A nanobody against an Akkermansia flavodoxin-like protein

The target is a flavodoxin-like domain-containing protein from Akkermansia, possibly just one domain of it: MEITIIYGTETGNSESLAQDARAKLTKLGHQAKVVDMEGMTVEQLKNAGTLLVITSTWGDGEPPTNAEALHQELKDSSEDLSEVSYAVFALGDEFYENFCQAGKDFDSFLECLKAQRLLPVVLSNGDHDDTFPEWVDAIAEKLS

The starting binder is a nanobody, numbered sequentially along its chain rather than by an antibody scheme: EVQLVESGGGLVQAGGSLRLSCVASGIIDELKYQAWYRQPPGNERDWVATIDKSGTYYADSVKGRFTVSRDNAKNTLYLQMNSLEPEDTATYYCWDLRQIIWGQGTLVTVSS

Co-folded model of the target and the binder:
């Protein structure tokens, strides 16, 4: 399967998880690539095949800096993503308001553009060491 | 085959309480990430609460009113809902990440 893994991050955590997912999915025989959300457009997402979104939330529920443009473009878009399947993994910290809001936004925007949800959005609170590998395994199961 | 079965829904007046249960049947090695979602009439399924290895956490709209817990010996996930409001009216679903399954749902109706 062709798999496009996009990440939104301020401190590198989401990028590191994206690379881990790519490595695991490639070992399972998928064609997985990791792409920085910065500079990415909704038009490019139309050809993503399976789209995995890994993102943190910053500020008052805002996306990370590298995800801001794509977040806004998805919100405003009327593109048809019905050929895209997706899943979202959100990194959050319950100490702050608007827990995992960027990830929830991406999940909702993709649904509104007719993308096909593979899994409900998965939210993590601080410690993702156990949950993230389970999420990657769940995606691999859905694709097999 | 693993199945999730929710129960405990019903009609309750605003300010009331309900406790939902989600029983997992079948062989389950370890229950790591389980969550409650709800689907209000005419809307999408929304996240409510999660229990995982790190603890429990909640959507802002239910924080302080709802408590998720788990009895591993009974393979049962619980959602204690207190101070219920009409906007909590929804079908409540449990979700297990490892098994990649939803329950059939249990309806909660909160009247004013």
């Amino acid at each position: 399967m062709e798999i496009t893994i996009i990440y939104g991050t301020e401190t590198g955590n989401s990028e590191s998880l994206a690379q881990d997912a790519r490595a695991k999915l490639t070992k399972l025989g998928h064609q997985a690539k990791v792409v920085d959300m910065e500079g990415m457009t909704v038009e490019q997402l139309k050809n993503a095949g399976t789209l995995l979104v890994i993102t943190s939330t910053w500020g008052d529920g805002e996306p990370p800096t590298n995800a801001e443009a794509l977040h806004q473009e998805l919100k405003d878009s009327s593109e048809d993503l019905s050929e895209v399947s997706y899943a979202v993994f959100a990194l959050g910290d319950e100490f702050y308001e608007n827990f995992c809001q960027a990830g929830k936004d991406f999940d909702s925007f993709l649904e509104c553009l007719k993308a096909q949800r593979l899994l409900p959005v998965v939210l993590s609170n601080g410690d993702h060491d156990d949950t993230f590998p389970e999420w990657v395994d769940a995606i691999a199961e859905k694709l097999s | 085959e693993v199945q999730l079965v929710e129960s405990g829904g019903g009609l309750v007046q605003a300010g009331g309480s309900l406790r939902l249960s989600c029983v997992a049947s079948g062989i389950i090695d370890e229950l790591k990430y389980q969550a409650w979602y709800r689907q209000p009439p005419g809307n999408e399924r929304d996240w409510v609460a999660t229990i995982d290895k790190s603890g429990t956490y909640y959507a802002d709209s239910v924080k302080g009113r709802f408590t998720v817990s788990r009895d591993n010996a009974k393979n049962t996930l619980y959602l204690q809902m207190n101070s219920l409001e009409p906007e909590d009216t929804a079908t409540y679903y449990c979700w297990d990440l490892r098994q990649i399954i939803w329950g059939q749902g249990t309806l909660v109706t909160v009247s004013s």

The site centres on the target's stretch from L119 to N125, largely a strand with nonpolar side chains and accessible backbone. Nearby lie the loop residues E94, F99 and D127, and an acidic helical surface running from D130 to K142. The nanobody meets it with all three CDR loops and part of its framework. All structures and outcomes here are computed, so any change in binding is a prediction, not a measurement.

The first trial is Y57R, in CDR2. The binder's tyrosine lies against the target's E94, F99, L123, S124 and N125, and hydrogen-bonds to the L123 backbone. The variant ranks lower than the start. Arginine keeps that bond and still reaches F99 and N125, but loses the remaining packing, probably because a slender chain cannot cover the patch as a ring does.

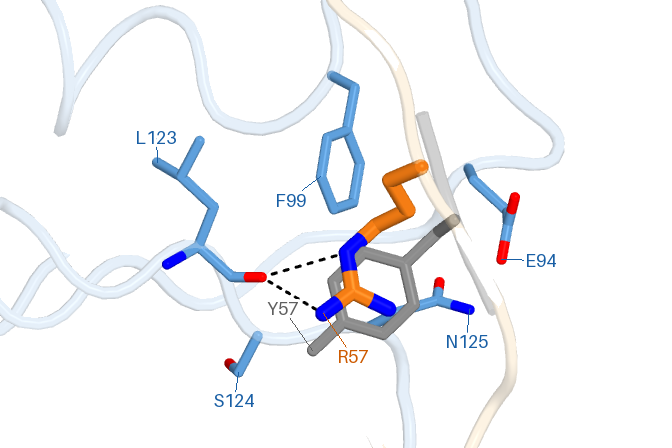
Y57R beside the target's E94, F99 and L123 to N125, with the old side chain gray, the new one orange and target residues blue. Only one of the repeated predictions is pictured each time, with dashes for its possible hydrogen bonds; the text counts only contacts that most of the models share.

Next comes K32N, in CDR1, where the lysine rests on the target's E134 and forms a salt bridge with it. This ranks higher and becomes the running best. Asparagine stays against E134 and hydrogen-bonds to both it and T131, while the binder's L97 gains contact with V122. A short amide seems to suit this helix better than a long, flexible cation, even though salt bridges are lost here and elsewhere.

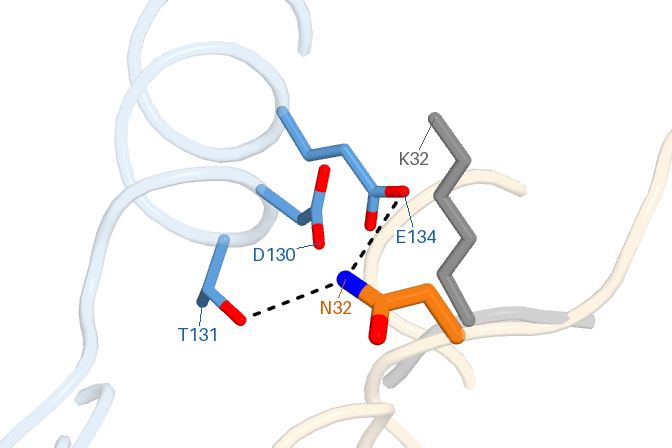
K32N with the target's D130, T131 and E134.

The third trial pairs T56A in CDR2 with L97Q in CDR3. The threonine only grazes the target's E94 and N125, whereas the leucine sits against V122, E134 and W135. The pair ranks far lower, and the binder docks differently. A56 makes no lasting contact, and Q97 lies by V122 and L123, bonding to the L123 backbone. A polar amide may be ill suited to the leucine's largely nonpolar niche, but the two changes cannot be separated.

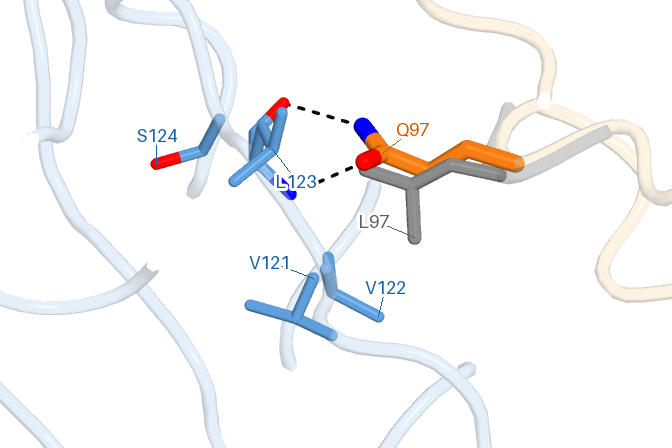
L97Q near the target's V121 to S124, with the old binder laid onto the new pose.

W95N replaces a CDR3 tryptophan that covers the target's L119 and P120. It ranks far lower, and the prediction settles on no reliable binding arrangement. There are no new contacts to interpret, but a small polar residue plausibly cannot replace a broad ring on this hydrophobic patch.

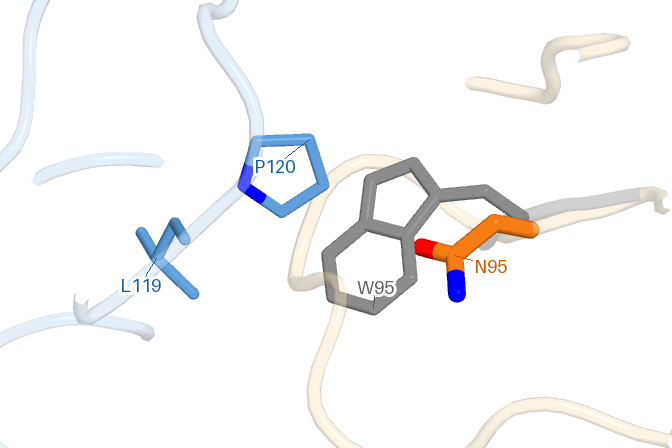
W95N by the target's L119 and P120, with the variant laid onto the earlier design's pose.

In CDR2, S54E changes a serine that touches the target's D127. The ranking hardly moves, and the serine stays. Glutamate still touches D127, putting like charges close together, and the binder's Y57 loses its hold on L123. The contacts do not explain why this costs so little.

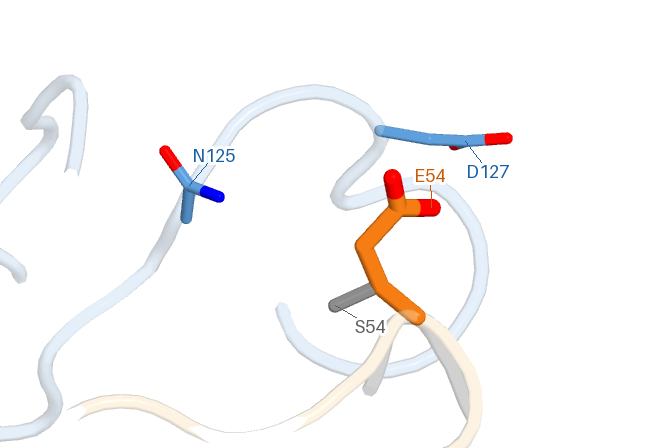
S54E next to the target's N125 and D127.

Y57W returns to the tyrosine spread over the target's E94, F99 and L123 to N125. Tryptophan ranks higher and is carried forward. It touches the same residues and also hydrogen-bonds to the L123 backbone. Since arginine kept that bond too, the likely distinction is shape: a broad aromatic face suits the patch, and the larger ring may cover it more fully.

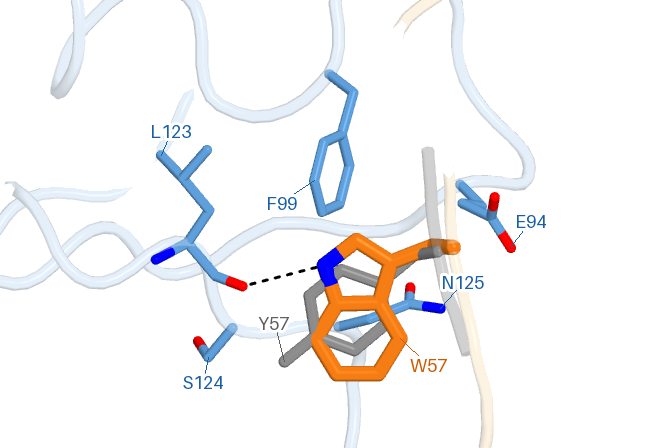
Y57W against the target's E94, F99 and L123 to N125.

The seventh trial combines D29K in CDR1 with R98A in CDR3. The aspartate has no persistent partner, and the arginine leans on the target's E134. Together they rank higher, and both join the running best. K29 forms a salt bridge with E141, while A98 still touches E134. Swapping an acid for a base beside an acidic helix makes chemical sense, though trimming the arginine could matter as much.

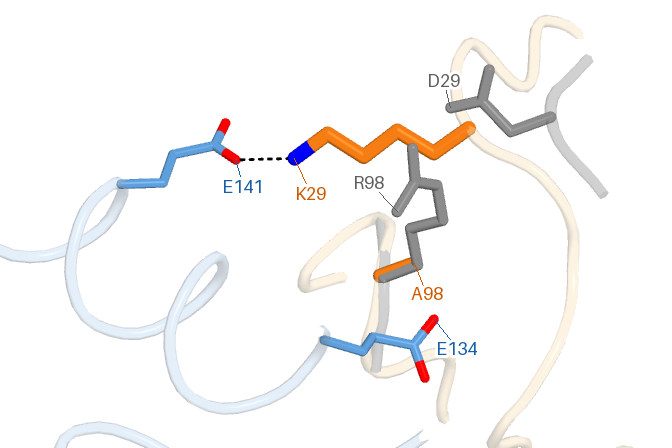
R98A and D29K with the target's E134 and E141.

N32T and L97Y follow together. The asparagine bonds to the target's T131 and E134, and the leucine nestles among V122, E134 and W135. This design ranks far lower, with no dependable docking. Threonine may be too short to make the same bonds, or tyrosine too bulky for the leucine's space, or both.

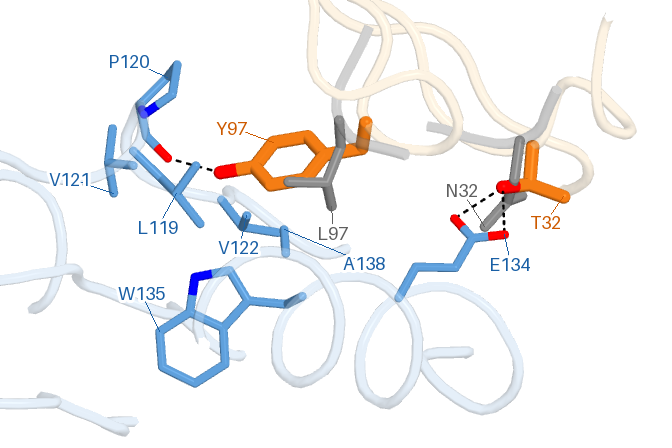
L97Y and N32T with the target's L119 to V122, E134, W135 and A138.

W95F alters the tryptophan lying across the target's L119 and P120, and ranks lower. Phenylalanine holds P120 but no longer reaches L119, and new contacts from the framework's Y37 to P120 and V121 do not make up the difference. Alongside W95N, this suggests that a ring preserves the docking and that the larger ring fits best.

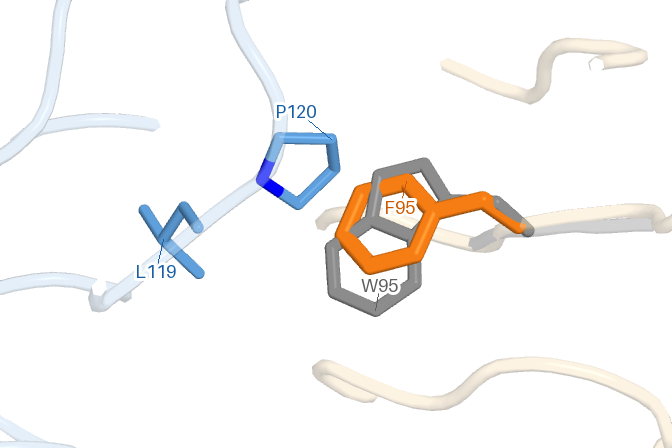
W95F over the target's L119 and P120.

D52R reverses the charge of a CDR2 aspartate that hydrogen-bonds to the target's T131. The result ranks far lower. Arginine does bond to T131, and adds a salt bridge and a backbone hydrogen bond with D127. However, the binder's N32 loses its bond to T131 and its packing on E134, and K53 leaves D130. The long side chain probably disturbs its neighbours, so an attractive new charge pair can still be a poor trade.

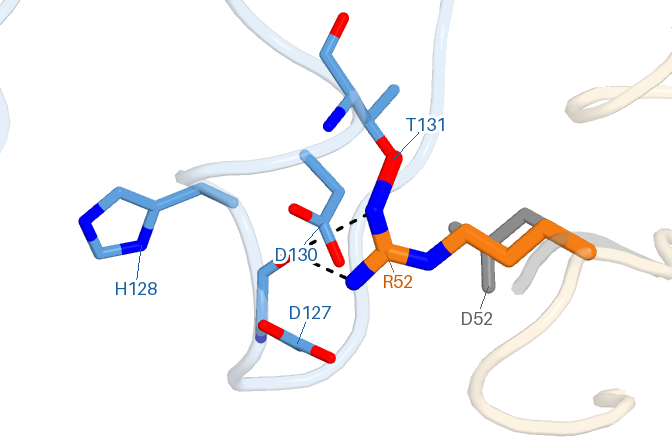
D52R among the target's D127, H128, D130 and T131.

S54T and A98V enlarge two small residues, which touch the target's D127 and E134 respectively. The variant ranks level with the running best and is not kept. Both new side chains retain those partners, while D52 loses its bond to T131 and K53 its contact with D130. Modest extra bulk appears tolerated but finds nothing new to touch.

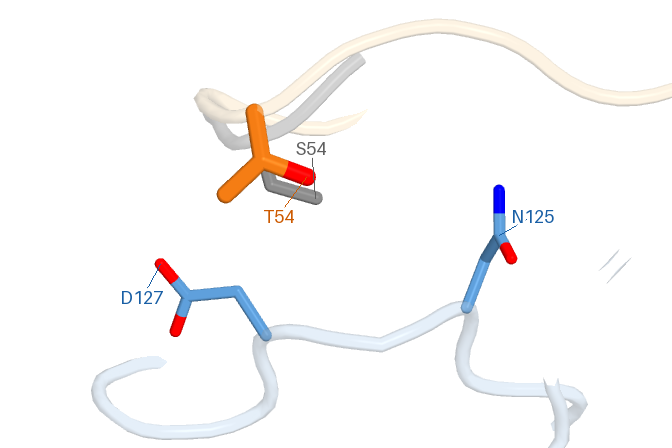
S54T beside the target's N125 and D127.

The twelfth trial is N32Y with A98H. Both original residues contact the target's E134, and the asparagine hydrogen-bonds to it and to T131. The combination ranks far lower. The two rings touch E134, but those hydrogen bonds vanish, along with the bridge from the binder's K29 to E141 and contacts from K53 and S54. Crowding against the helix is a plausible cause, although neither change is tested alone.

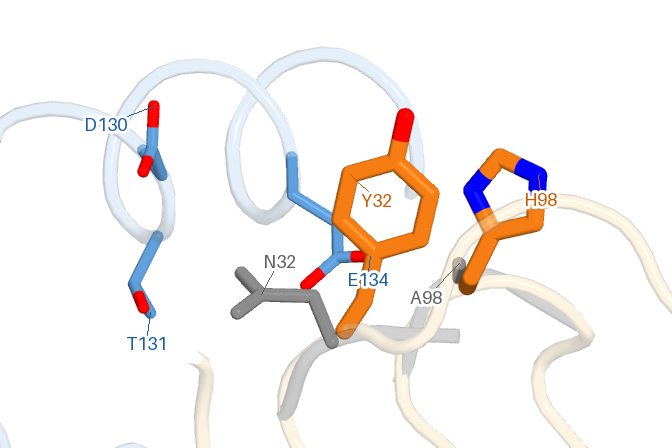
N32Y and A98H near the target's D130, T131 and E134.

Y33F removes the hydroxyl from a CDR1 tyrosine that packs against the target's V122 and T131 and bonds to the L123 backbone. It ranks about the same, so tyrosine remains. Phenylalanine keeps the packing and loses that bond, while its own backbone now bonds to E134. The hydroxyl thus looks dispensable when the ring stays in place.

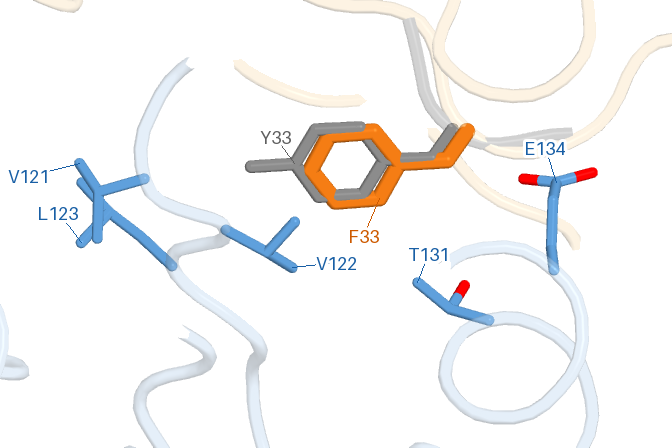
Y33F with the target's V121 to L123, T131 and E134.

Y58R changes a CDR2 tyrosine that merely brushes the target's E94. The ranking is essentially unchanged, and the running best stands. Arginine makes equally faint contact and forms no salt bridge, suggesting that this side chain is too peripheral to exploit the nearby acid.

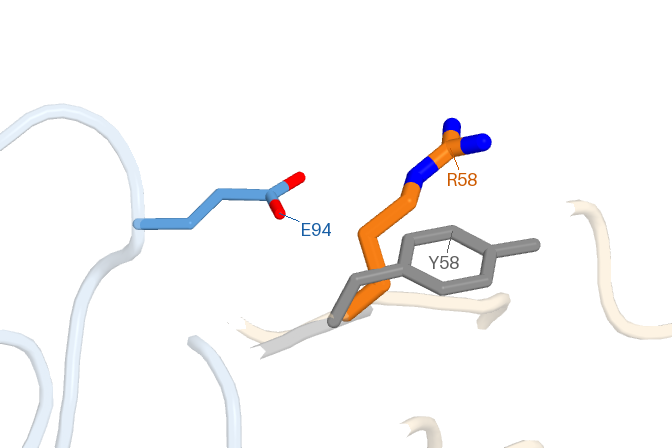
Y58R near the target's E94.

Y33R comes with A98L. The tyrosine contacts the target's V122, T131 and L123 backbone, and the alanine touches E134. The pair ranks far lower and yields no trustworthy complex. Losing the ring at 33 is a reasonable suspect, since arginine and valine were both accommodated at 98, but leucine's share is unknown.

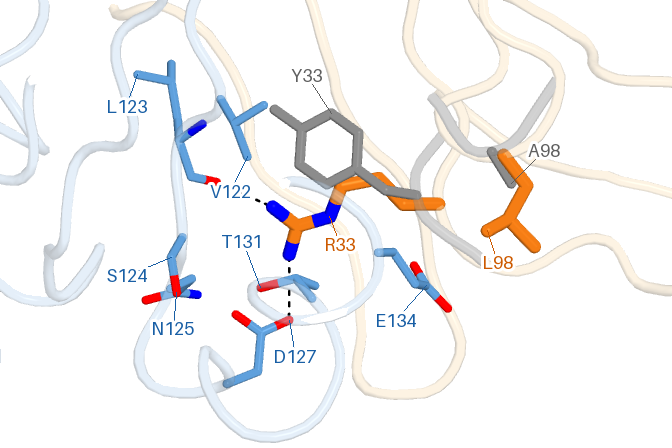
Y33R and A98L with the target's V122 to N125, D127, T131 and E134.

L97V shortens the leucine set against the target's V122, E134 and W135. On its own, this change ranks far lower. Valine touches only E134, and the binder's W57 also loses its packing on L123. Hydrophobic character alone is evidently insufficient: leucine's reach and shape seem needed to span strand and helix, consistent with the paired trials that put glutamine or tyrosine here.

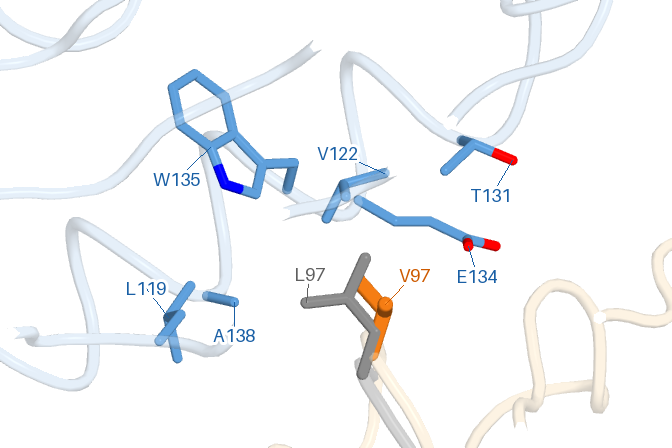
L97V among the target's L119, V122, T131, E134, W135 and A138.

The best design overall is the one from the seventh trial, carrying D29K, K32N, Y57W and R98A. It ranks far higher than the start, and its interface is predicted with confidence: EVQLVESGGGLVQAGGSLRLSCVASGIIKELNYQAWYRQPPGNERDWVATIDKSGTWYADSVKGRFTVSRDNAKNTLYLQMNSLEPEDTATYYCWDLAQIIWGQGTLVTVSS

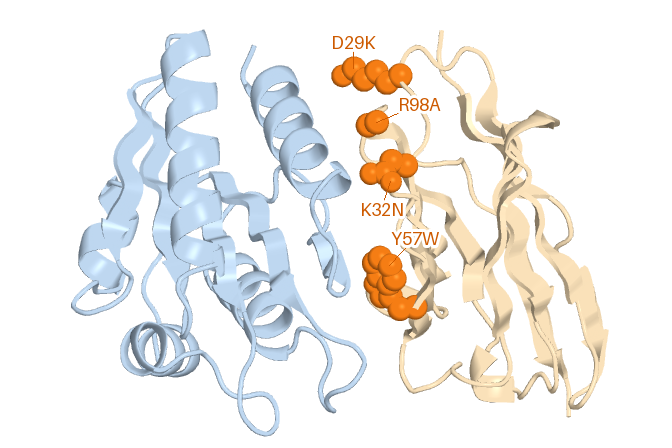
The final complex, with the target pale blue, the binder pale orange and side chains that differ from the start as orange spheres.

Against this target, the predictions favor well-fitted nonpolar side chains along the L119 to N125 stretch. The binder does best with tryptophan at 95 over L119 and P120, leucine at 97 between V122 and W135, and tryptophan at 57 across F99 and L123 to N125. Either tyrosine or phenylalanine serves at 33. The binder's W47, I100 and W102 add packing, though none was varied.

Toward the acidic helix, the predictions favor short polar residues, asparagine at 32 and aspartate at 52, both bonding to the target's T131. Lysine at 29, reaching E141, helps in combination with alanine at 98, while binder positions 54 and 58 accept the alternatives tried. They disfavor shrinking the side chains at 95 or 97, placing rings at 32 and 98 together, and adding arginine simply because the target is acidic, as at 52 and 57.